Reading a minibinder interface, one mutation at a time

A cysteine lies on a strand of the target, just past two serines, with a phenylalanine from the binder resting against it. The target is a Pseudomonadota protein annotated as containing a putative pyridoxamine 5'-phosphate oxidase domain, and the 64-residue minibinder meets it mainly through two helices and the loop between them. The structures and effects on binding described here are a prediction model's guesses, presumably reasonable but not measured.

Target sequence: MTKPSSLLSPDLIAMVDGGVSAIVSSCDAALRPSIMRAVGSAITPDGQSISVYLSRRQSRQLLQDVAANGHIAVVFSQPNSHRTLQVKAISARTRSAVPADQPVLQRYLLAMQAEESRVGFDPAFTRAMLAYQLDDLVVIGFEPTQAFDQTPGPKAGAALPGLASGSEA

Starting binder sequence: MMTKKERFERTVRQESIALMAFEGYNLEAMKKQLIKMIKMEADFLNDEEVKELAKKIIKKTENL

Predicted structure:
């Protein structure tokens, strides 16, 4: 008897938990997309919950869209390998960042500095790219319901195993 | 080591995937966002180069 499939394999959870860029999108009721790069991300050890950290000032449209409909997509990409994972959800929620979020943000910065330096970008560049003011951050939390392999190659766009749940409604 | 051009091209690919995530997305709004992101990330491209790159990426990714 095989075990039930889960959306994200342990290998993909570890990828997202490391140094990955995170590009976040949503859309409004007229299907106009909005987009912003996150300055932080985190995933629970079981892969069931993901959080992304965005500048409120730079993300006004995206945050309005998420607040209105809960729809989110995130493209994670590992700088060194170019491995690329897209996740989607329909029940995203927002909260303001608080001081307790700072360890998560620091862990993300350090992981990104390590990955970016392996591809030729020094830590000061990465720190500047990911700079934030804590009182300007919003956290979007969600439970992914769809995942796609978007790594460049012949299988780009393929849905990941374990998506038989009928999550589309 | 990754060149700055390679980094830019990878980033734009990721942004286009993100902008096309929602089935039926408004194409004109998506184009505007992609052009805006390219301009922010590649100040070494002139306006014509930005528009041509955006057209190529949209066409390439619409059939993924």
């Amino acid at each position: 008897m095989t075990k039930p499939s889960s959306l994200l394999s342990p290998d993909l959870i570890a990828m997202v938990d490391g140094g990955v860029s995170a590009i976040v999108s949503s859309c409004d009721a007229a299907l106009r997309p909005s987009i912003m790069r996150a300055v932080g991300s985190a995933i629970t050890p079981d892969g069931q919950s993901i959080s992304v950290y965005l500048s409120r000032r730079q993300s006004r449209q995206l945050l309005q869209d998420v607040a209105a409909n809960g729809h989110i997509a995130v493209v994670f990409s590992q700088p060194n390998s170019h491995r690329t994972l897209q996740v989607k959800a329909i029940s995203a929620r927002t909260r303001s960042a608080v001081p307790a979020d700072q360890p998560v943000l620091q862990r993300y910065l350090l992981a990104m500095q390590a990955e970016e330096s392996r591809v030729g970008f020094d830590p000061a560049f990465t720190r500047a790219m990911l700079a934030y003011q804590l009182d300007d951050l919003v956290v979007i939390g969600f439970e992914p319901t769809q995942a796609f392999d978007q790594t460049p190659g012949p299988k780009a766009g393929a849905a990941l195993p374990g998506l038989a749940s009928g999550s589309e409604a | 080591m990754m060149t700055k051009k390679e980094r830019f091209e990878r980033t734009v690919r990721q942004e286009s995937i993100a902008l096309m995530a929602f089935e039926g997305y408004n194409l004109e709004a998506m184009k505007k966002q992609l052009i805006k992101m390219i301009k922010m990330e590649a100040d070494f491209l002139n306006d014509e180069e930005v528009k041509e790159l955006a057209k190529k990426i949209i066409k390439k990714t619409e059939n993924l």

Every mutation is in the binder. Each candidate is made from, and compared with, the best design so far, called the reference. At first this is the starting binder.

What happens with p.Tyr25Met, in the loop between the helices? Predicted affinity is lower. The tyrosine only grazes target Leu31, whereas methionine settles against target Pro33, and binder Glu41 gains a salt bridge to target Arg37. These added contacts do not explain the decline, though the ring may help shape the binder's loop. Tyr25 stays.

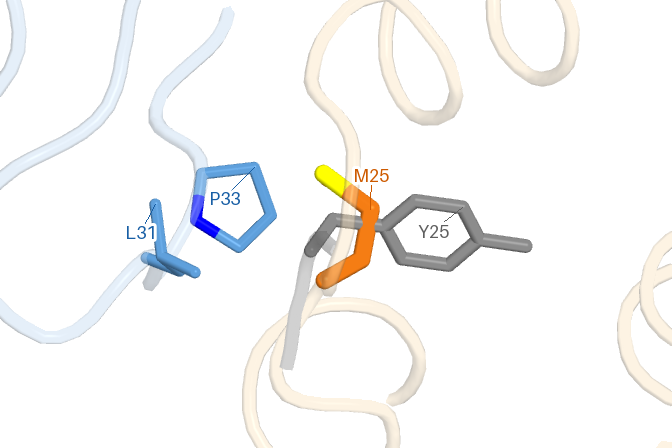
Binder mutation p.Tyr25Met, with the old side chain in gray, the new one in orange, and target Leu31 and Pro33 in blue. Only one of the repeated predictions is pictured each time, with dashes for its possible hydrogen bonds; some don't hold up in repeat predictions, and the text doesn't count them.

How does p.Ala18Tyr fare in the first helix? It is strongly disfavored by the calculation and is dropped. The backbone of Ala18 hydrogen-bonds to target Ser25, so the helix runs very close to the strand here. The tyrosine cannot be placed reliably, which leaves its contacts unknown, but a plausible inference is that there is too little room for a ring.

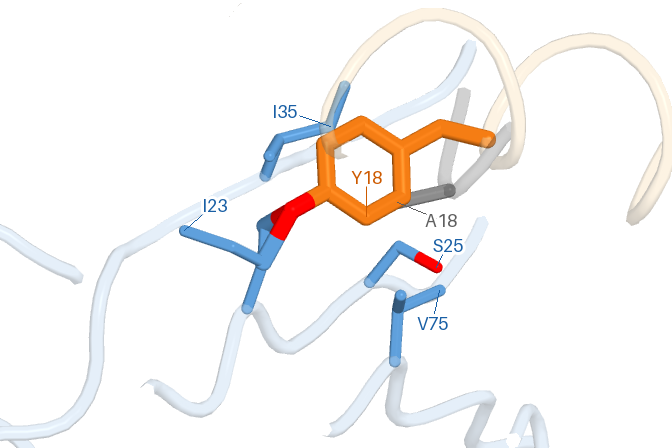
The site of p.Ala18Tyr, with target Ile23, Ser25, Ile35 and Val75.

What does p.Phe22Leu do in the connecting loop? It is predicted to be very harmful. Phenylalanine spans target Ser25, Ser26 and Cys27 on one side and His71, Ile72 and Ala73 on the other. Leucine keeps Ser26 and Cys27 and touches target Pro33, but no longer reaches the second stretch. Binder Arg10 and Gln14 also lose hydrogen bonds. Hydrophobicity alone seems insufficient here, and Phe22 remains.

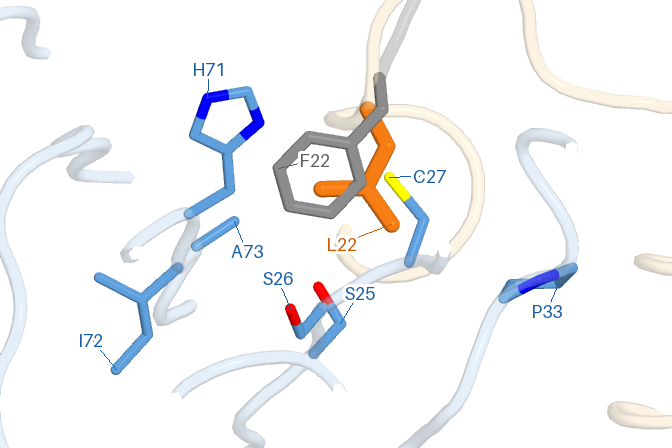
Target Ser25 to Cys27, Pro33 and His71 to Ala73 around p.Phe22Leu.

And p.Glu23Val, one step along? Predicted affinity is much lower, so glutamate is kept. Either side chain merely brushes target Leu31, but the backbone hydrogen bond between binder Asn26 and Leu31 disappears. Binder Arg10 and Gln14 lose their bonds to target His82 and Ser77, with Gln14 shifting toward target Ser21 and Ile23. Valine branches close to the backbone and may distort the loop.

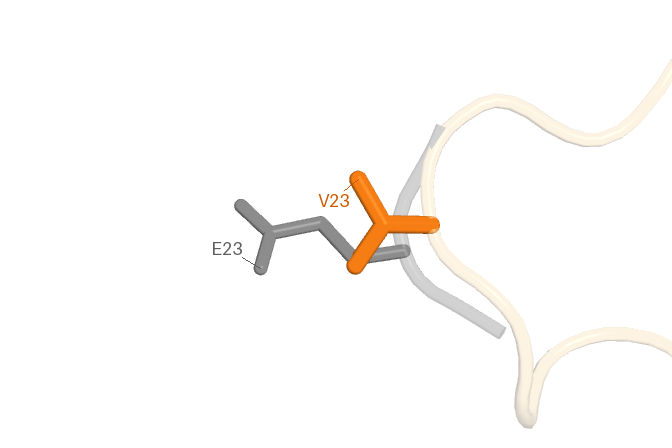
A close view of p.Glu23Val, with no target residue near enough to be drawn.

What follows from p.Arg7Gln, early in the first helix? It is predicted to be harmless, without displacing the reference. Arginine forms a salt bridge with target Glu116 and lies against target Phe121 and Phe125. Glutamine keeps only the Phe121 contact, and binder Met2 loses its backbone bond to target Val119. The salt bridge apparently adds little, perhaps because water competes for both charges.

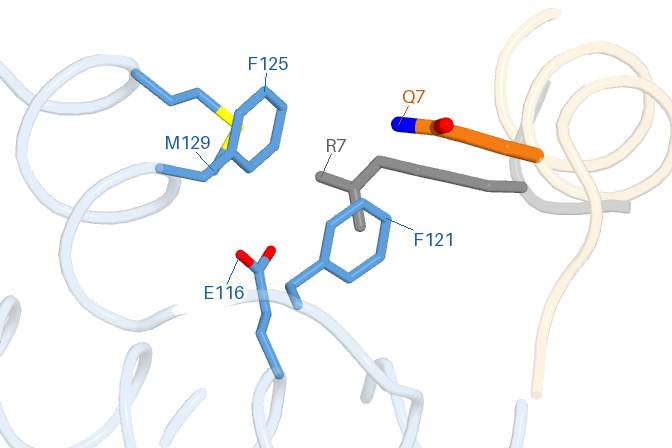
Mutation p.Arg7Gln beside target Glu116, Phe121, Phe125 and Met129.

How does the same exchange play out a turn later, as p.Arg10Gln? Predicted affinity is about the same, and Arg10 stays. Arginine hydrogen-bonds to target His82 and the backbone of target Pro79. Glutamine gives up these bonds but still leans on His82, which suggests that neither the charge nor the extra reach is essential.

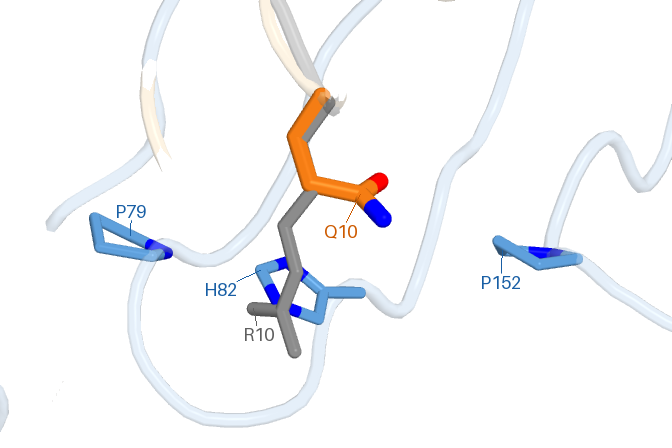
Target Pro79, His82 and Pro152 near p.Arg10Gln.

What comes of adding a charge to the second helix with p.Gln33Glu? The calculation is indifferent, and the reference stands. Glutamine skims target Pro33, Ser34 and Ile35, while the similarly shaped glutamate rests on Ser34. Binder Gln14 trades its bond to target Ser77 for bonds to the backbone of target Ser21 and Val75. Binder position 33 may be too lightly engaged for its charge to matter.

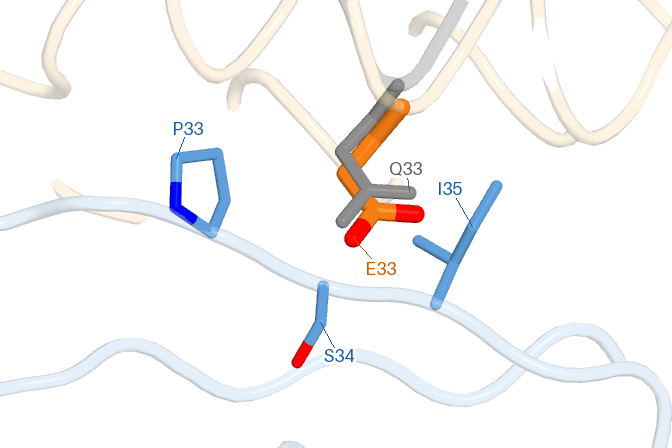
Mutation p.Gln33Glu alongside target Pro33, Ser34 and Ile35.

What is the effect of p.Ala21His, at the end of the first helix? It is predicted to be harmful and is set aside. The backbone hydrogen bond to target Lys88 survives, and histidine adds a bond to target Ser25 while pressing on Ser25, Ser26 and Ala73. However, binder Phe22 loses contact with target Ser25 and Ile72, and binder Gln14 loses its bond to target Ser77. Histidine probably competes with its aromatic neighbor for space.

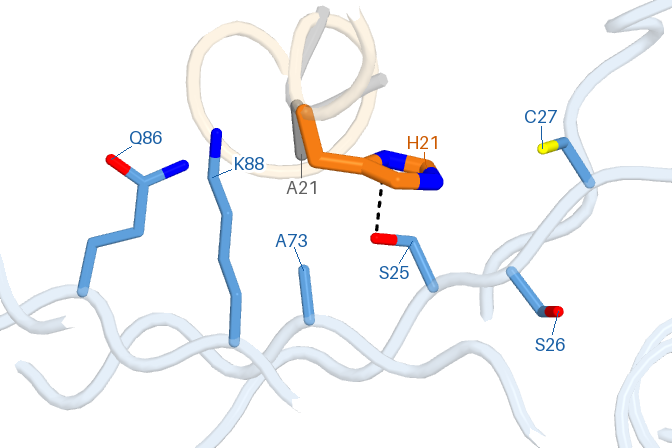
The surroundings of p.Ala21His, including target Ser25, Ser26, Ala73 and Lys88.

How does a flexible side chain do in the loop, with p.Phe22Met? The calculation strongly disfavors it. Methionine reaches target Ser26, Cys27 and Ala73 but misses Ser25, His71 and Ile72, and binder Met30 comes away from target Pro33. Like leucine, it seems unable to stand in for a broad, flat ring. The reference keeps phenylalanine.

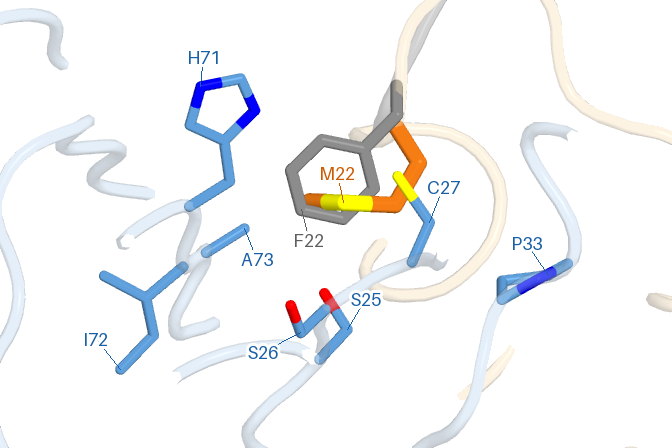
Mutation p.Phe22Met among target Ser25 to Cys27, Pro33 and His71 to Ala73.

What about methionine in the first helix, as p.Leu19Met? Predicted affinity is essentially unchanged, so leucine remains. Both side chains cover target Pro33 and Ile35, and binder Gln33 now also meets Ile35. This nonpolar patch appears to accept either shape of medium-sized hydrophobic residue.

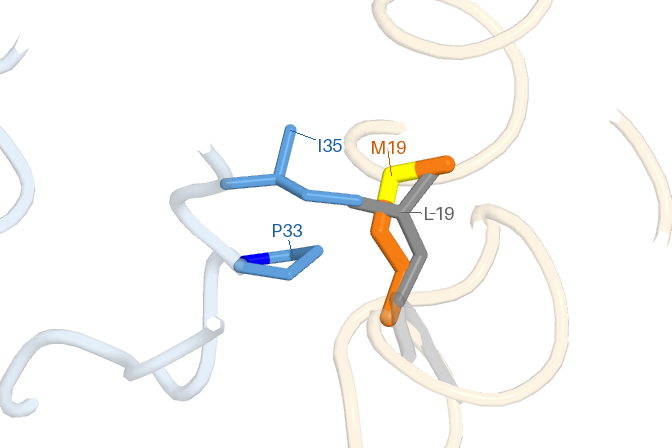
Target Pro33 and Ile35 next to p.Leu19Met.

Where does p.Ile17His leave the design? Predicted affinity is lower, and Ile17 is retained. Isoleucine touches target Val75 and Gln150, but histidine keeps only Gln150. Binder Arg10 also loses its bond to target His82, and binder Met30 its contact with target Pro33. A polar ring is probably a poorer partner for Val75 than a branched hydrocarbon.

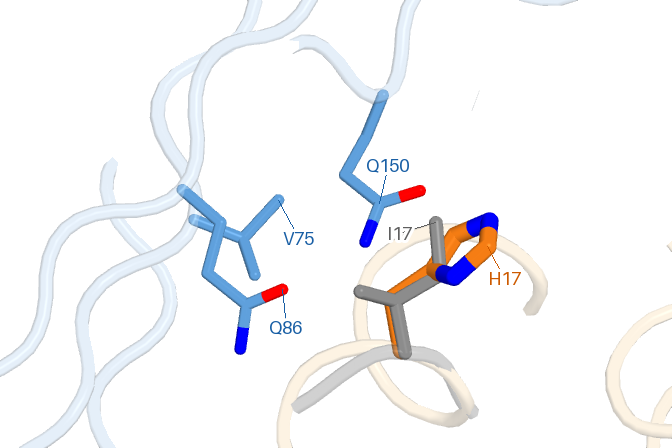
Mutation p.Ile17His with target Val75, Gln86 and Gln150.

What does p.Met30Val do in the second helix? It is predicted to be helpful, and this candidate becomes the reference. Valine sits on target Pro33 just as methionine does, while binder Gln14 loses a bond to target Ser21 and binder Glu15 leaves target Ile23. The contacts do not account for the gain. One possibility is that a short side chain gives up less freedom when it settles on the proline.

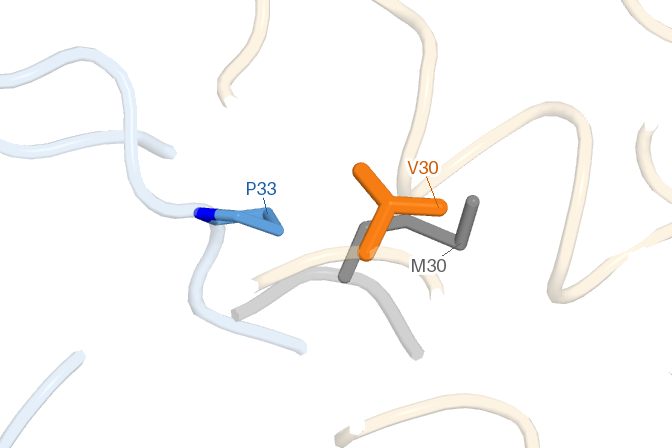
Target Pro33 beside p.Met30Val.

With Val30 in place, how does p.Gly24Met fare in the loop? It is disfavored by the calculation, and glycine stays. Methionine makes fuller contact with target Leu31, which glycine hardly reaches, but binder Asn26 loses its backbone bond to that residue and binder Ala18 parts from target Ile35. Glycine allows backbone angles that other residues resist, and the loop may need them.

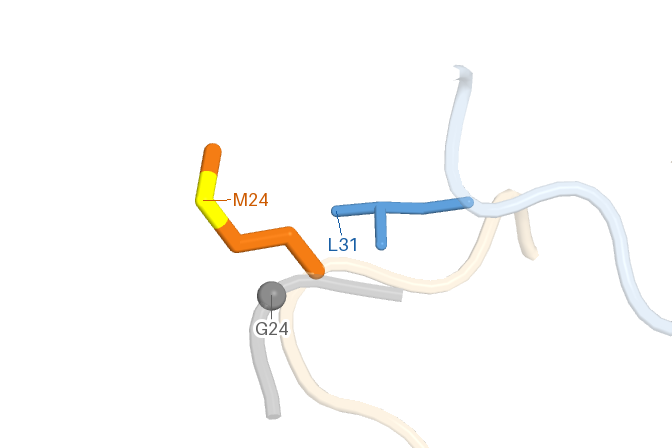
Mutation p.Gly24Met next to target Leu31.

What happens at the binder's C terminus with p.Leu64Gln? The mutation is predicted to be harmless and is not carried forward. Both residues lie against target Ala156, and glutamine adds a hydrogen bond to target Gln150. A bond made from a presumably mobile chain end may be worth little.

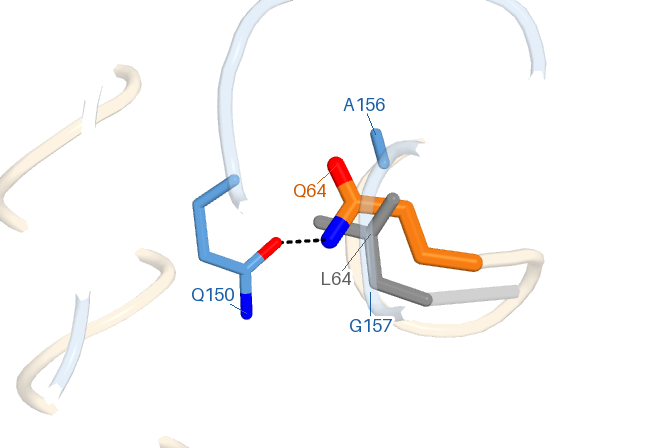
Target Gln150, Ala156 and Gly157 around p.Leu64Gln.

How does the calculation treat p.Glu15Ser, in the middle of the first helix? It favors the change, and Ser15 joins Val30 in the reference. Before the mutation, glutamate touches target Ile35 and forms a salt bridge with target Arg37, whereas serine only grazes target Ile23 and Ile35. Binder Met2 and Lys4 gain contact with target Phe121, although binder Arg10 loses its bond to target His82 and binder Phe22 leaves target His71. Holding a carboxylate beside nonpolar side chains may cost more than the salt bridge repays.

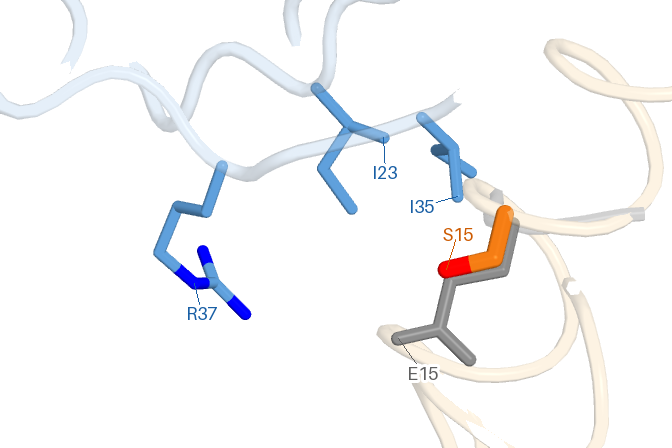
The site of p.Glu15Ser, with target Ile23, Ile35 and Arg37.

What does an added hydroxyl do in p.Phe22Tyr? Predicted affinity stays level, and the reference is unchanged. The ring still rests on target Ser25, Ser26 and Cys27. Packing against target Ile72 and Ala73 gives way to hydrogen bonds with the Ser25 side chain and the backbone of Ser25, Ser26 and Ala73. Set beside leucine and methionine, this suggests that the aromatic ring is what matters, with the new bonds perhaps just repaying the hydroxyl's removal from water.

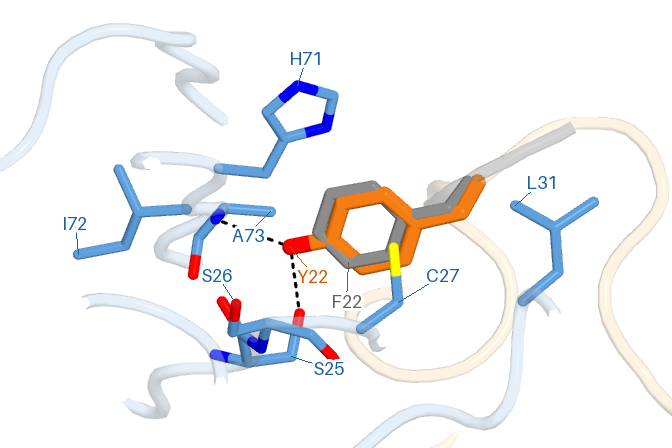
Mutation p.Phe22Tyr amid target Ser25 to Cys27, Leu31 and His71 to Ala73.

And p.Asn26Asp, further along the loop? The calculation has no clear preference, so asparagine stays. Both residues pair their backbone with that of target Leu31 and lie against target Arg32. Despite the opposite charges, no salt bridge to Arg32 appears. The position seems to work mainly through its backbone.

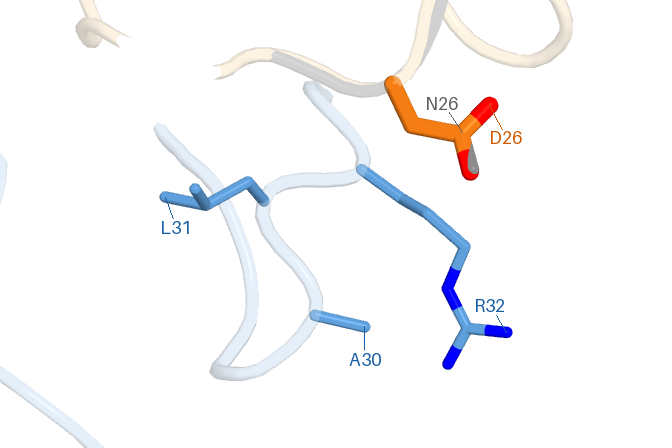
Target Ala30, Leu31 and Arg32 near p.Asn26Asp.

What results from p.Arg13Tyr in the first helix? It is predicted to be neutral and is not adopted. Tyrosine reproduces arginine's hydrogen bond to the backbone of target Gln150 and its contact with target Pro152. A long side chain tipped with a hydrogen-bond donor appears sufficient, charged or not.

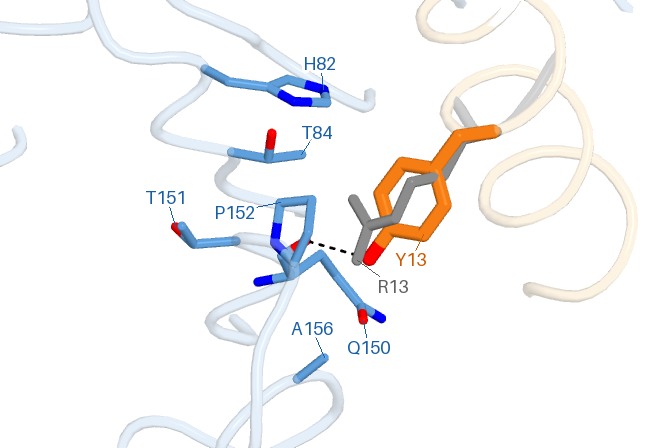
Mutation p.Arg13Tyr with target His82, Thr84, Gln150 and Pro152.

How does p.Lys36Arg fare in the second helix? Predicted affinity hardly moves, and lysine is kept. Both side chains hydrogen-bond to the backbone of target Ile35, and arginine also reaches the backbone of target Gln58. The extra bond may be offset by the cost of holding a flexible side chain still.

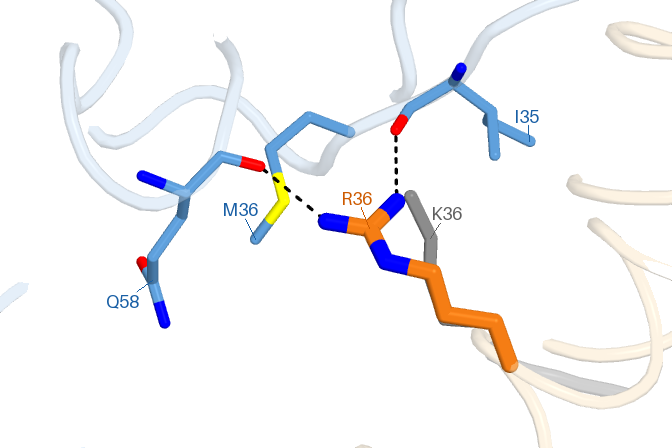
Target Ile35, Met36 and Gln58 around p.Lys36Arg.

The best candidate overall is p.Glu15Ser/p.Met30Val. Its predicted affinity is much higher than that of the starting binder, and its interface is modelled with confidence.

Final binder sequence: MMTKKERFERTVRQSSIALMAFEGYNLEAVKKQLIKMIKMEADFLNDEEVKELAKKIIKKTENL

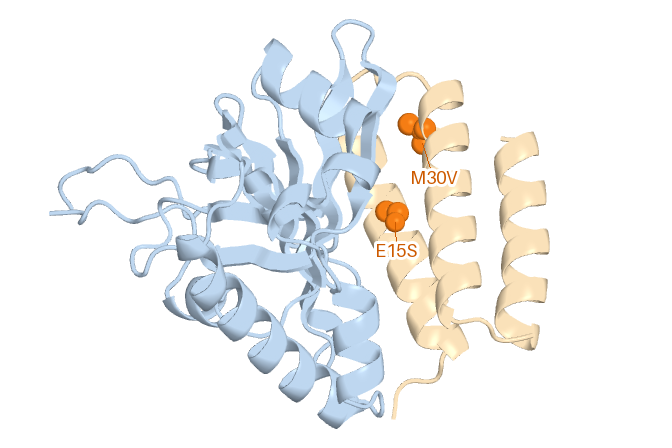
The whole complex, with the target in pale blue, the binder in pale orange, and the side chains of p.Glu15Ser/p.Met30Val as orange spheres.

For this target, the predictions favor an aromatic ring, phenylalanine or tyrosine, at binder position 22 against target Ser25 to Cys27, with small residues at binder positions 18 and 21. They favor nonpolar side chains on the neighboring strands: isoleucine at 17 against target Val75, leucine or methionine at 19 over target Pro33 and Ile35, and valine at 30 on Pro33. At binder position 15, small, neutral serine is preferred to glutamate. Binder positions 7, 10, 13, 26, 33, 36 and 64 each tolerate the alternative tried.

The predictions argue against bulk at binder positions 18 and 21, an aliphatic residue at 22 and a polar ring at 17. They also favor leaving binder Glu23, Gly24 and Tyr25 alone. These residues scarcely touch the target, but they may shape the loop that presents Phe22 and pairs with the backbone of target Leu31.